Engineer: The site on this DUF4404 family protein from Gammaproteobacteria is mostly helical, with acidic and basic side chains surrounding hydrophobic ones. How can an antibody Fv cover the greasy parts while accommodating the charges?

Target: MSKERIRELLGQLKEEIRRTDVDDELQAMMGELDADIHGVIENEEDVSAVVDRAKELEADFATRHPAAAGFFREVIDLLVRMGI

Starting Fv: VH: QVQLVQSGAEVKKPGSSVKVSCKASGGDISRSVISWVRQAPGQGLEWMGWIIMFSGRANYAQKFQGRVIITADESSNTAYMELNSLKSEDTAVYYCAKGGKSPGDDDRNTVLGGFHIWGQGTMVTVSS VL: DIVLTQTPLSLPVSLGDQASISCRSSQSVEGIFSDGDVHWYLQKPGQSPKLLIYKISNRLSGVPDRFSGSGSGTDFTLKISRVEAEDLGVYFCSQPGSRFRLTFGAGTKLELK

Here is the predicted structure of the unmutated complex.
Amino acid sequence: MSKERIRELLGQLKEEIRRTDVDDELQAMMGELDADIHGVIENEEDVSAVVDRAKELEADFATRHPAAAGFFREVIDLLVRMGI
Amino acid sequence: QVQLVQSGAEVKKPGSSVKVSCKASGGDISRSVISWVRQAPGQGLEWMGWIIMFSGRANYAQKFQGRVIITADESSNTAYMELNSLKSEDTAVYYCAKGGKSPGDDDRNTVLGGFHIWGQGTMVTVSS
Amino acid sequence: DIVLTQTPLSLPVSLGDQASISCRSSQSVEGIFSDGDVHWYLQKPGQSPKLLIYKISNRLSGVPDRFSGSGSGTDFTLKISRVEAEDLGVYFCSQPGSRFRLTFGAGTKLELK
């Protein structure tokens, strides 16, 4: 999957999150993921570490913030497609 | 309105540790991100790290990785910053701070890193 | 990490002057999941910093309209249309970045001539 296609898909997720009710905690987690994904895209860093972080975040938010957990699930699905 | 109240000033010897508390009053910070920022005398602001109060997950600036431990006690509405192996260069005012969503505010006005609530600061002096 | 370079480091003014403070980032502050954010603080002697402007141009409630922020890309500006005595102090810009690691500019001291 090309870098341009990846950025396009992430742009779609960005628009989806703009319509979501976002609190401080979600903003902090998205910032962490942003840094990790940037490392994969621009510096060819290991996707598996970023997927593991996203799964951890999904688990942390699963019952307390269902919308946030859903967002992390979409990010995981995207990253798995990129790594395959 | 949430207020952040920090523990009192401390005088420490080189090689020791300090633990500064940051307790919220007038509101709950269990769903907040608390940052720690320091300022050496006559110098600028330096971000040390943050903690997600609800999960206890912390992230640290590279400079402080390995020396700083930021923790949360969600039940007491309190965050802590511990800085180890103190040096004279660690003499500074240490602040806790938060931005983020306030009751009744539009979510789009809430941003990480826009700190609208600051503690009063804790002076830590490291001297022999 | 994103470096924020503020200019000038010292800005002597007379009351009533217009003041302009620059903040330039070493790279874009826009993120994958966020728009670019640059915030401005004022710190008066003996006080905690006070947020004035968030997300480039939005004044926090209670901040006078003589303060305005602007910019895009890597270049950001804080303007004070008519400096008052209460505006004296040190101004800091900050960014959380697209990659989370918050940084501050070195500060700009607004002081009387």

Analyst: Every structure and binding change here comes from computation, not measurement. Numbering is sequential along each chain; antibody residues are marked heavy or light, and unmarked ones belong to the target.

Engineer: What about light S34G? The serine, in CDR-L1, makes a backbone hydrogen bond with K14.

Analyst: The mutant is predicted to bind worse, with no reliable pose. Glycine may leave this loop too flexible.

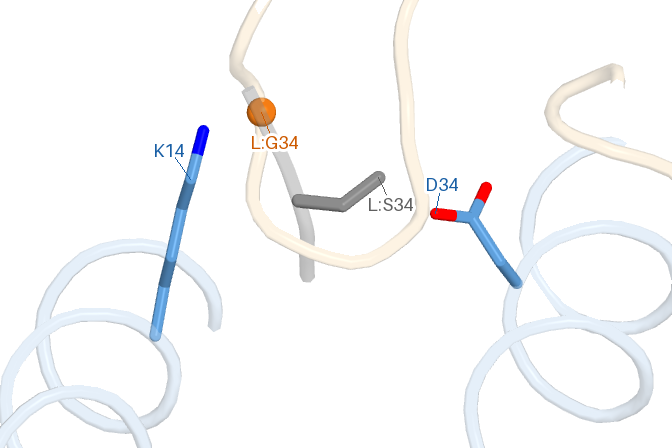
Light S34G near target K14 and D34, with old side chains gray, new ones orange and target residues blue. The close-ups each come from a single predicted structure, whose polar contacts are dashed; the description keeps to bonds found in a majority of the models.

Engineer: And heavy V33L + heavy F54W + heavy G99D? The valine rests on D24, the phenylalanine on R64, and the glycine grazes D24.

Analyst: Predicted binding is about the same. Leucine and tryptophan keep those contacts. The aspartate sits near like-charged D24, perhaps offsetting a new salt bridge from heavy R31 to D23.

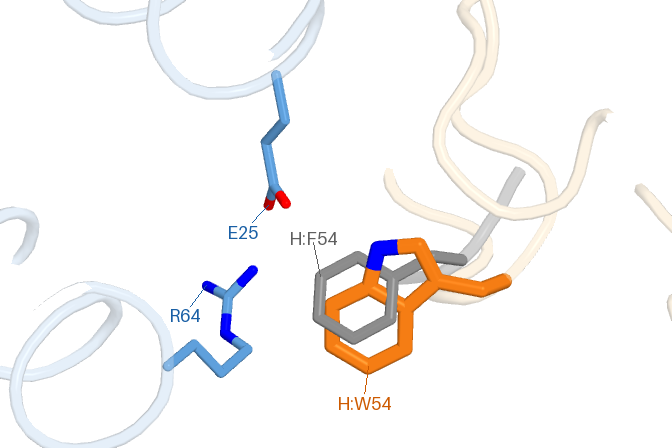
Heavy F54W beside target E25 and R64.

Engineer: Take heavy D107A + light S98T. The CDR-H3 aspartate has no steady contact; the CDR-L3 serine brushes G31, D34 and A35.

Analyst: This pair is predicted to bind worse, and its placement is uncertain. Either replacement might disturb its loop, but the contacts offer no explanation.

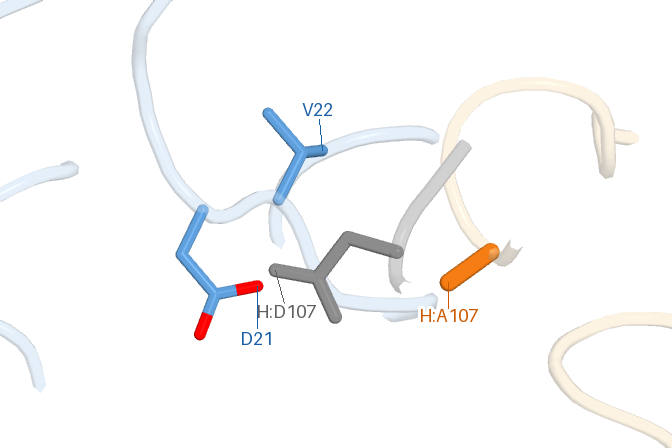
Heavy D107A with target D21 and V22.

Engineer: Light F100L changes a CDR-L3 ring lying against G31. What follows?

Analyst: Little changes in predicted binding. Leucine also covers G31, so the helix surface exposed by that glycine apparently needs no aromatic partner.

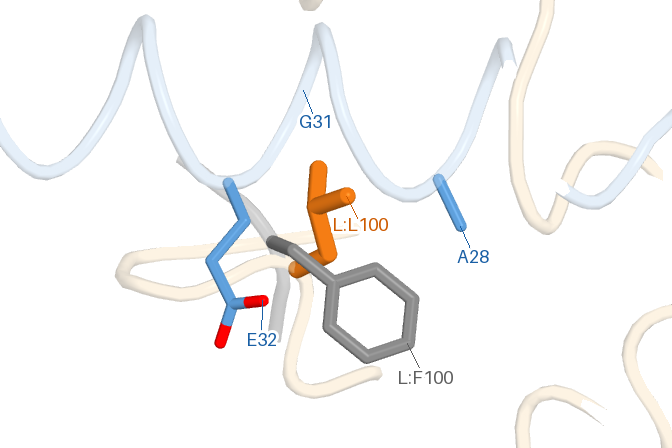
Light F100L near target A28, G31 and E32.

Engineer: How about heavy V33N + light I32H? The valine touches D24. The isoleucine packs against L10, D34, I37 and H38, with a backbone hydrogen bond to D34.

Analyst: It is predicted to bind far worse, without a dependable pose. Both positions become polar. Histidine plausibly suits the L10 and I37 patch poorly, though asparagine could also be responsible.

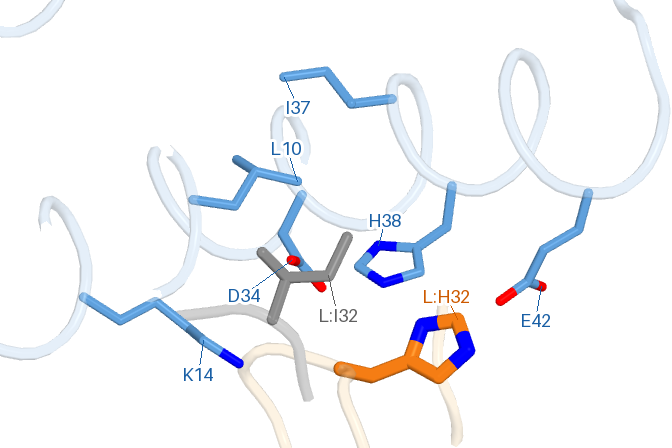
Light I32H among target L10, K14, D34, I37, H38 and E42.

Engineer: Consider heavy S30D + heavy G99Y, whose original residues skim E25 and D24 respectively.

Analyst: The mutant is predicted to bind about as well as the start. Aspartate finds no steady partner and tyrosine only skims D24. Salt bridges gained elsewhere may balance lost backbone hydrogen bonds to Q27.

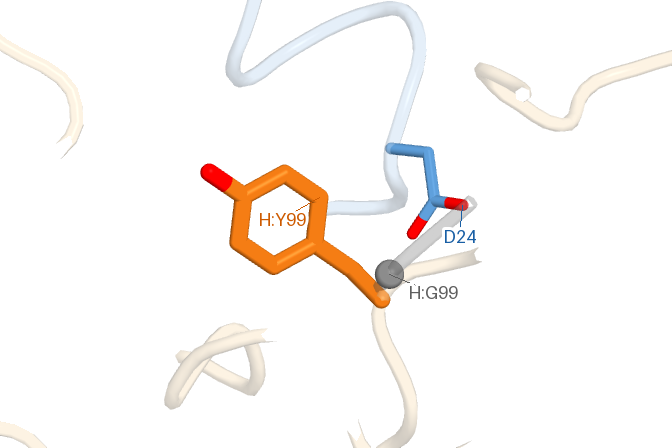
Heavy G99Y beside target D24.

Engineer: What of heavy M53L + heavy R108S + light E30P? Only the glutamate has a steady contact, a salt bridge with K14.

Analyst: Together they are predicted to bind better, and become the running best. The pose shifts: proline meets H38, heavy R31 bonds backbone to backbone with E25, and heavy K98 pairs with D24. Neither heavy replacement makes steady contact. Proline may stiffen CDR-L1, but its contribution isn't isolated.

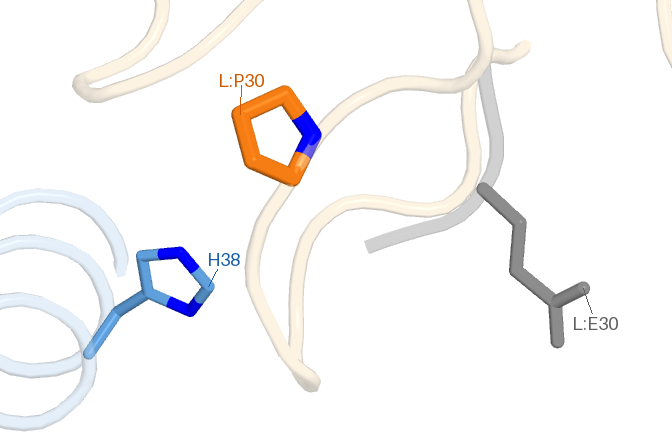
Light E30P next to target H38.

Engineer: And light S34V? In this pose the serine makes a backbone hydrogen bond with target D34.

Analyst: It is predicted to bind better and joins the running best. Valine packs against G31 and D34. A branched side chain probably adds surface and restrains the loop, whereas glycine offers neither.

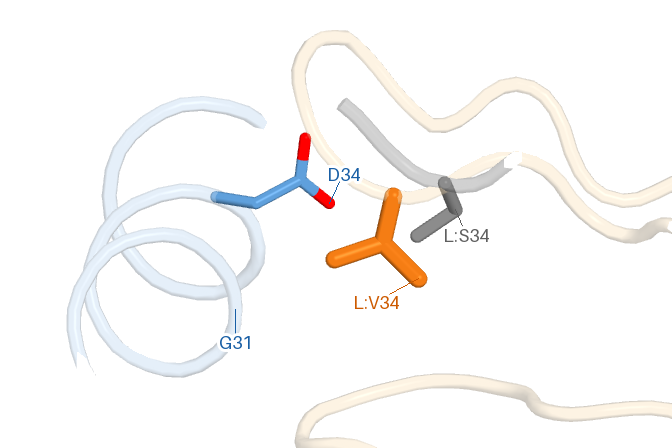
Light S34V against target G31 and D34.

Engineer: Take heavy W50L + heavy L112I + light R99H. Tryptophan covers A28. Leucine touches D24, Q27 and A28, with a backbone hydrogen bond to Q27. Arginine lies against A35 and forms salt bridges with E32 and D36.

Analyst: This combination is predicted to bind far worse, and no trustworthy pose emerges. Histidine is shorter and mostly neutral, so probably cannot bridge those acids, but altered packing around A28 could matter too.

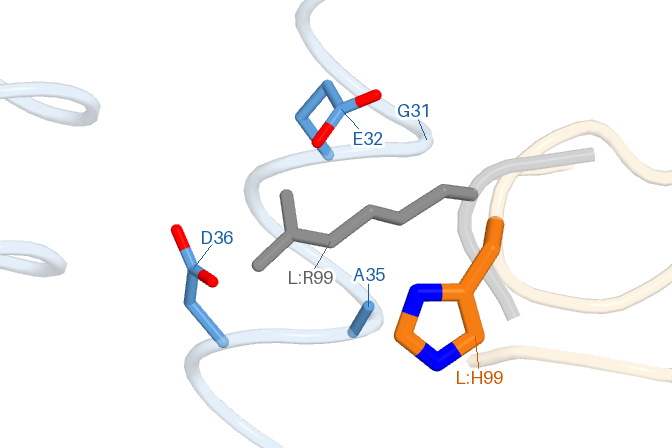
Light R99H with target G31, E32, A35 and D36.

Engineer: None of the original residues in heavy S102Y + heavy N109R + light V29I touches the target steadily. What happens?

Analyst: The mutant is predicted to bind better, making it the running best. Tyrosine and isoleucine still lack steady contacts, and arginine approaches like-charged R18, which hardly explains a gain. Heavy T110 picks up contacts with D23 and Q27, so CDR-H3 may sit more favorably.

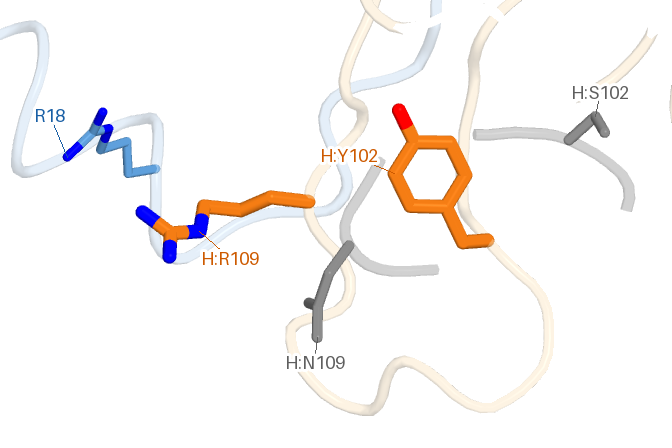
Heavy N109R and heavy S102Y with target R18.

Engineer: What about heavy G99P, where the glycine just reaches D24?

Analyst: It is predicted to bind far worse. Proline presses on D24, while heavy T110 loses packing against D23 and Q27. Since mutants carrying aspartate or tyrosine here hold level, proline's backbone constraint is a likelier cause than size.

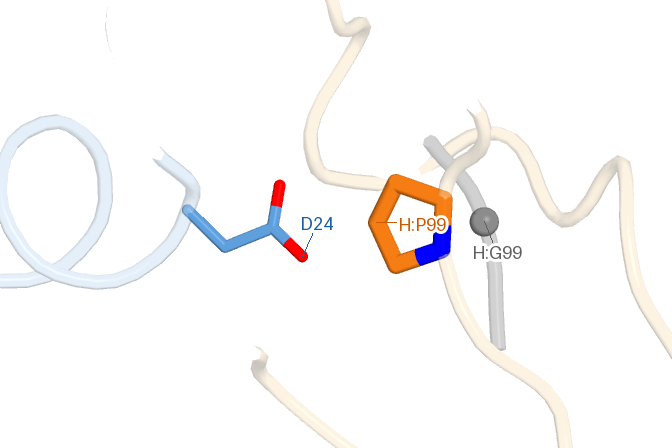
Heavy G99P beside target D24.

Engineer: And heavy G100L + heavy R109W + light R99L? Glycine grazes D24, the heavy arginine lies near R18, and the light arginine bridges E32 and D36, close to R53.

Analyst: This one is predicted to bind far worse, with no convincing pose. Leucine cannot form those salt bridges, though added bulk in CDR-H3 may also hurt.

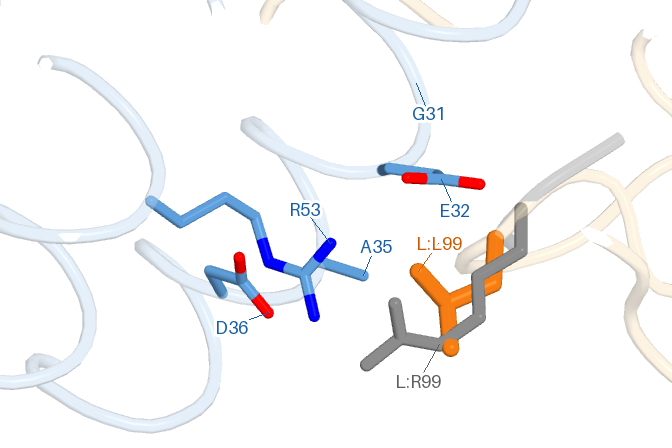
Light R99L near target G31, E32, A35, D36 and R53.

Engineer: Heavy R57I replaces a CDR-H2 arginine that touches M29, pairs with E32 and sits near R53. How does it fare?

Analyst: Predicted binding is essentially unchanged, so the arginine stays. Isoleucine keeps the M29 contact. Losing the salt bridge may be balanced by relief from repulsion with R53.

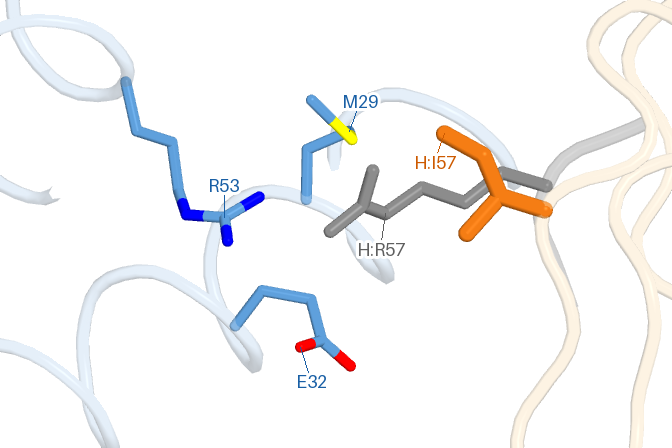
Heavy R57I with target M29, E32 and R53.

Engineer: What about heavy R57H + light F100I? That arginine has the same contacts, and the phenylalanine lies on Q27 and G31.

Analyst: The pair is predicted to bind better and enters the running best. Histidine touches M29 and hydrogen-bonds to E32, plausibly satisfying the acid without repelling R53. Isoleucine retains the Q27 and G31 packing. Either could account for the gain.

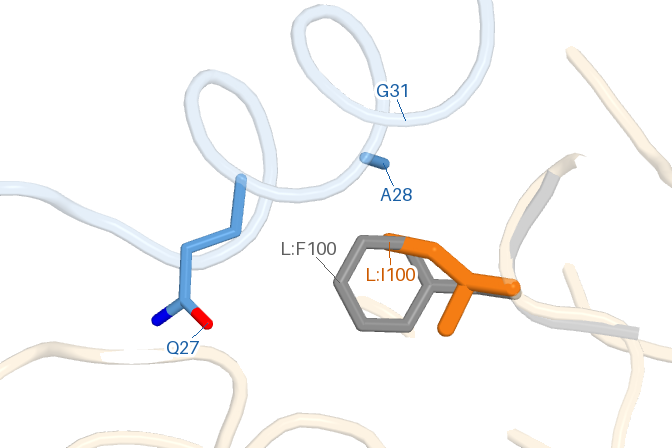
Light F100I near target Q27, A28 and G31.

Engineer: Heavy S32L alters a CDR-H1 serine that hardly reaches D24. What results?

Analyst: It is predicted to bind worse. Leucine makes just as little contact, so the interface doesn't explain the loss.

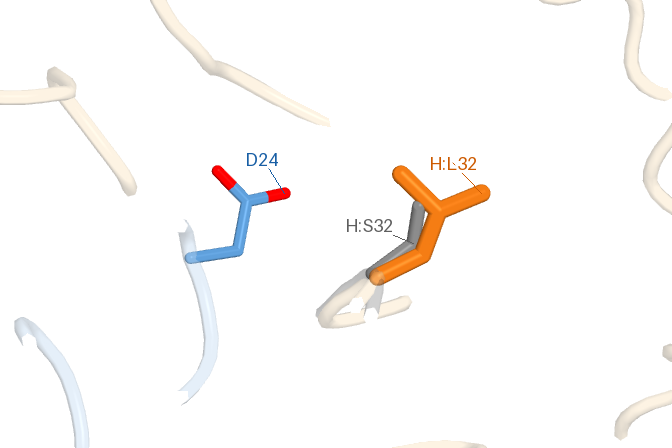
Heavy S32L near target D24.

Engineer: Consider heavy S32G + heavy N59H + heavy S108Y. The first serine grazes D24, asparagine hydrogen-bonds to E32, and the other serine brushes R18, T20 and V22.

Analyst: The mutant is predicted to bind far worse. Glycine makes a backbone hydrogen bond with E25, histidine keeps the E32 bond, and tyrosine skims D21 and V22. However, backbone bonds from heavy R31 to E25 and heavy V33 to D24 disappear, suggesting that CDR-H1 is displaced.

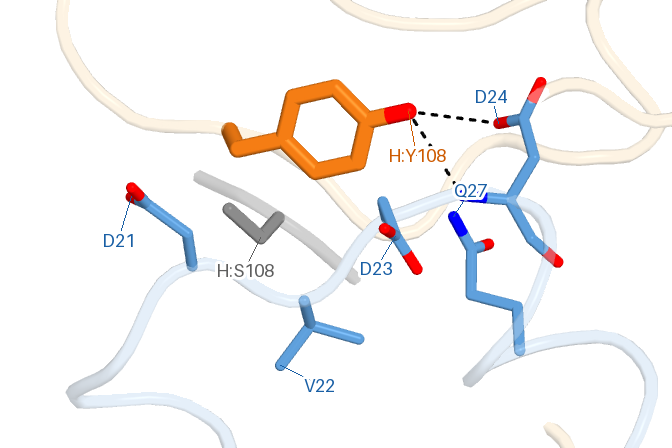
Heavy S108Y with target D21, V22, D23, D24 and Q27.

Engineer: And heavy L112Y, where leucine nestles against D24, Q27 and A28?

Analyst: Tyrosine is predicted to bind far worse. It only grazes Q27, and heavy I52 loses A28. The ring probably fits poorly where leucine lies close against the helix.

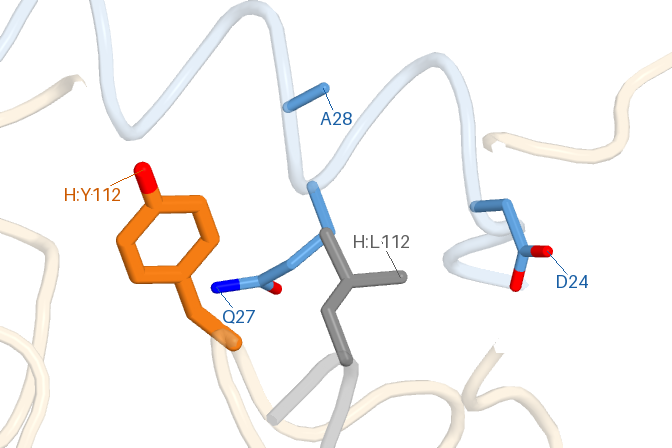
Heavy L112Y near target D24, Q27 and A28.

Engineer: What about heavy F54R? The phenylalanine now makes only glancing contact with E25.

Analyst: It is predicted to bind worse. Arginine forms a salt bridge with E25, but heavy V33 loses its backbone bond to D24 and light F33 loses I37. An exposed ion pair may not repay those losses.

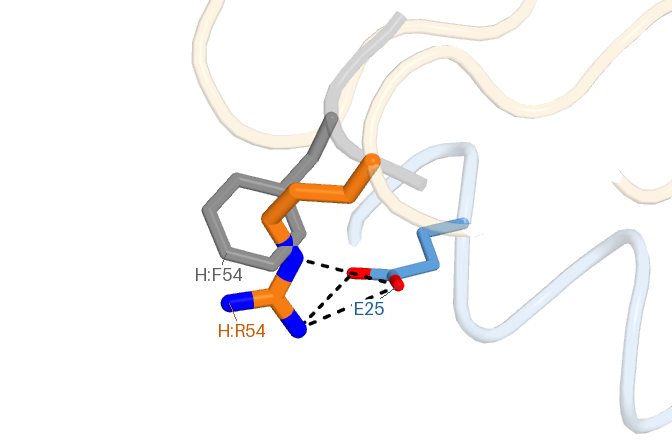
Heavy F54R beside target E25.

Engineer: Which design comes out best overall?

Analyst: The one carrying heavy M53L + heavy R57H + heavy S102Y + heavy R108S + heavy N109R + light V29I + light E30P + light S34V + light F100I. It is predicted to bind far better than the start, with a confidently modelled interface.

Final Fv: VH: QVQLVQSGAEVKKPGSSVKVSCKASGGDISRSVISWVRQAPGQGLEWMGWIILFSGHANYAQKFQGRVIITADESSNTAYMELNSLKSEDTAVYYCAKGGKYPGDDDSRTVLGGFHIWGQGTMVTVSS VL: DIVLTQTPLSLPVSLGDQASISCRSSQSIPGIFVDGDVHWYLQKPGQSPKLLIYKISNRLSGVPDRFSGSGSGTDFTLKISRVEAEDLGVYFCSQPGSRIRLTFGAGTKLELK

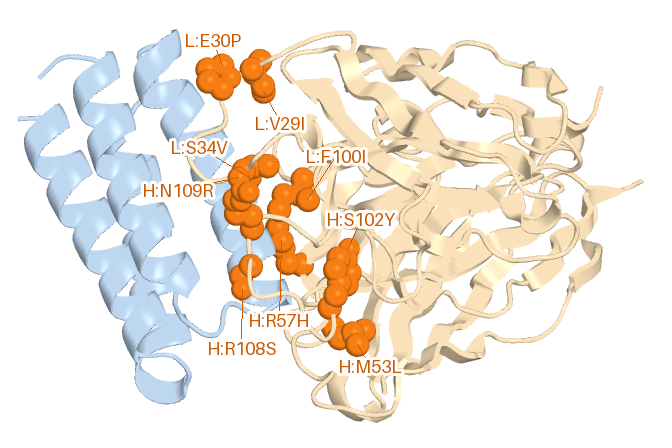
The final complex, with the target pale blue, the binder pale orange and side chains differing from the start as orange spheres.

Engineer: So what does this target want?

Analyst: The predictions favor a hydrophobic CDR-L1, with light I32 and light F33 covering L10 and I37, the phenylalanine also reaching M30, L33 and F71, and light V34 against G31 and D34. Along the helix around Q27 and A28, they favor leucine at heavy 112, supported by heavy W50, heavy I52 and light I100.

The modelled charges have specific partners: light R99 for E32 and D36, heavy K98 for D24, and light D35 for K14. Heavy H57 and heavy N59 offer E32 hydrogen bonds, while CDR-H1 holds D24 and E25 through backbone bonds.

The predictions disfavor glycine at light 34, proline at heavy 99, leucine at heavy 32, tyrosine at heavy 112 and arginine at heavy 54. Replacing light I32 or light R99 also looks risky, although that evidence comes only from combined replacements.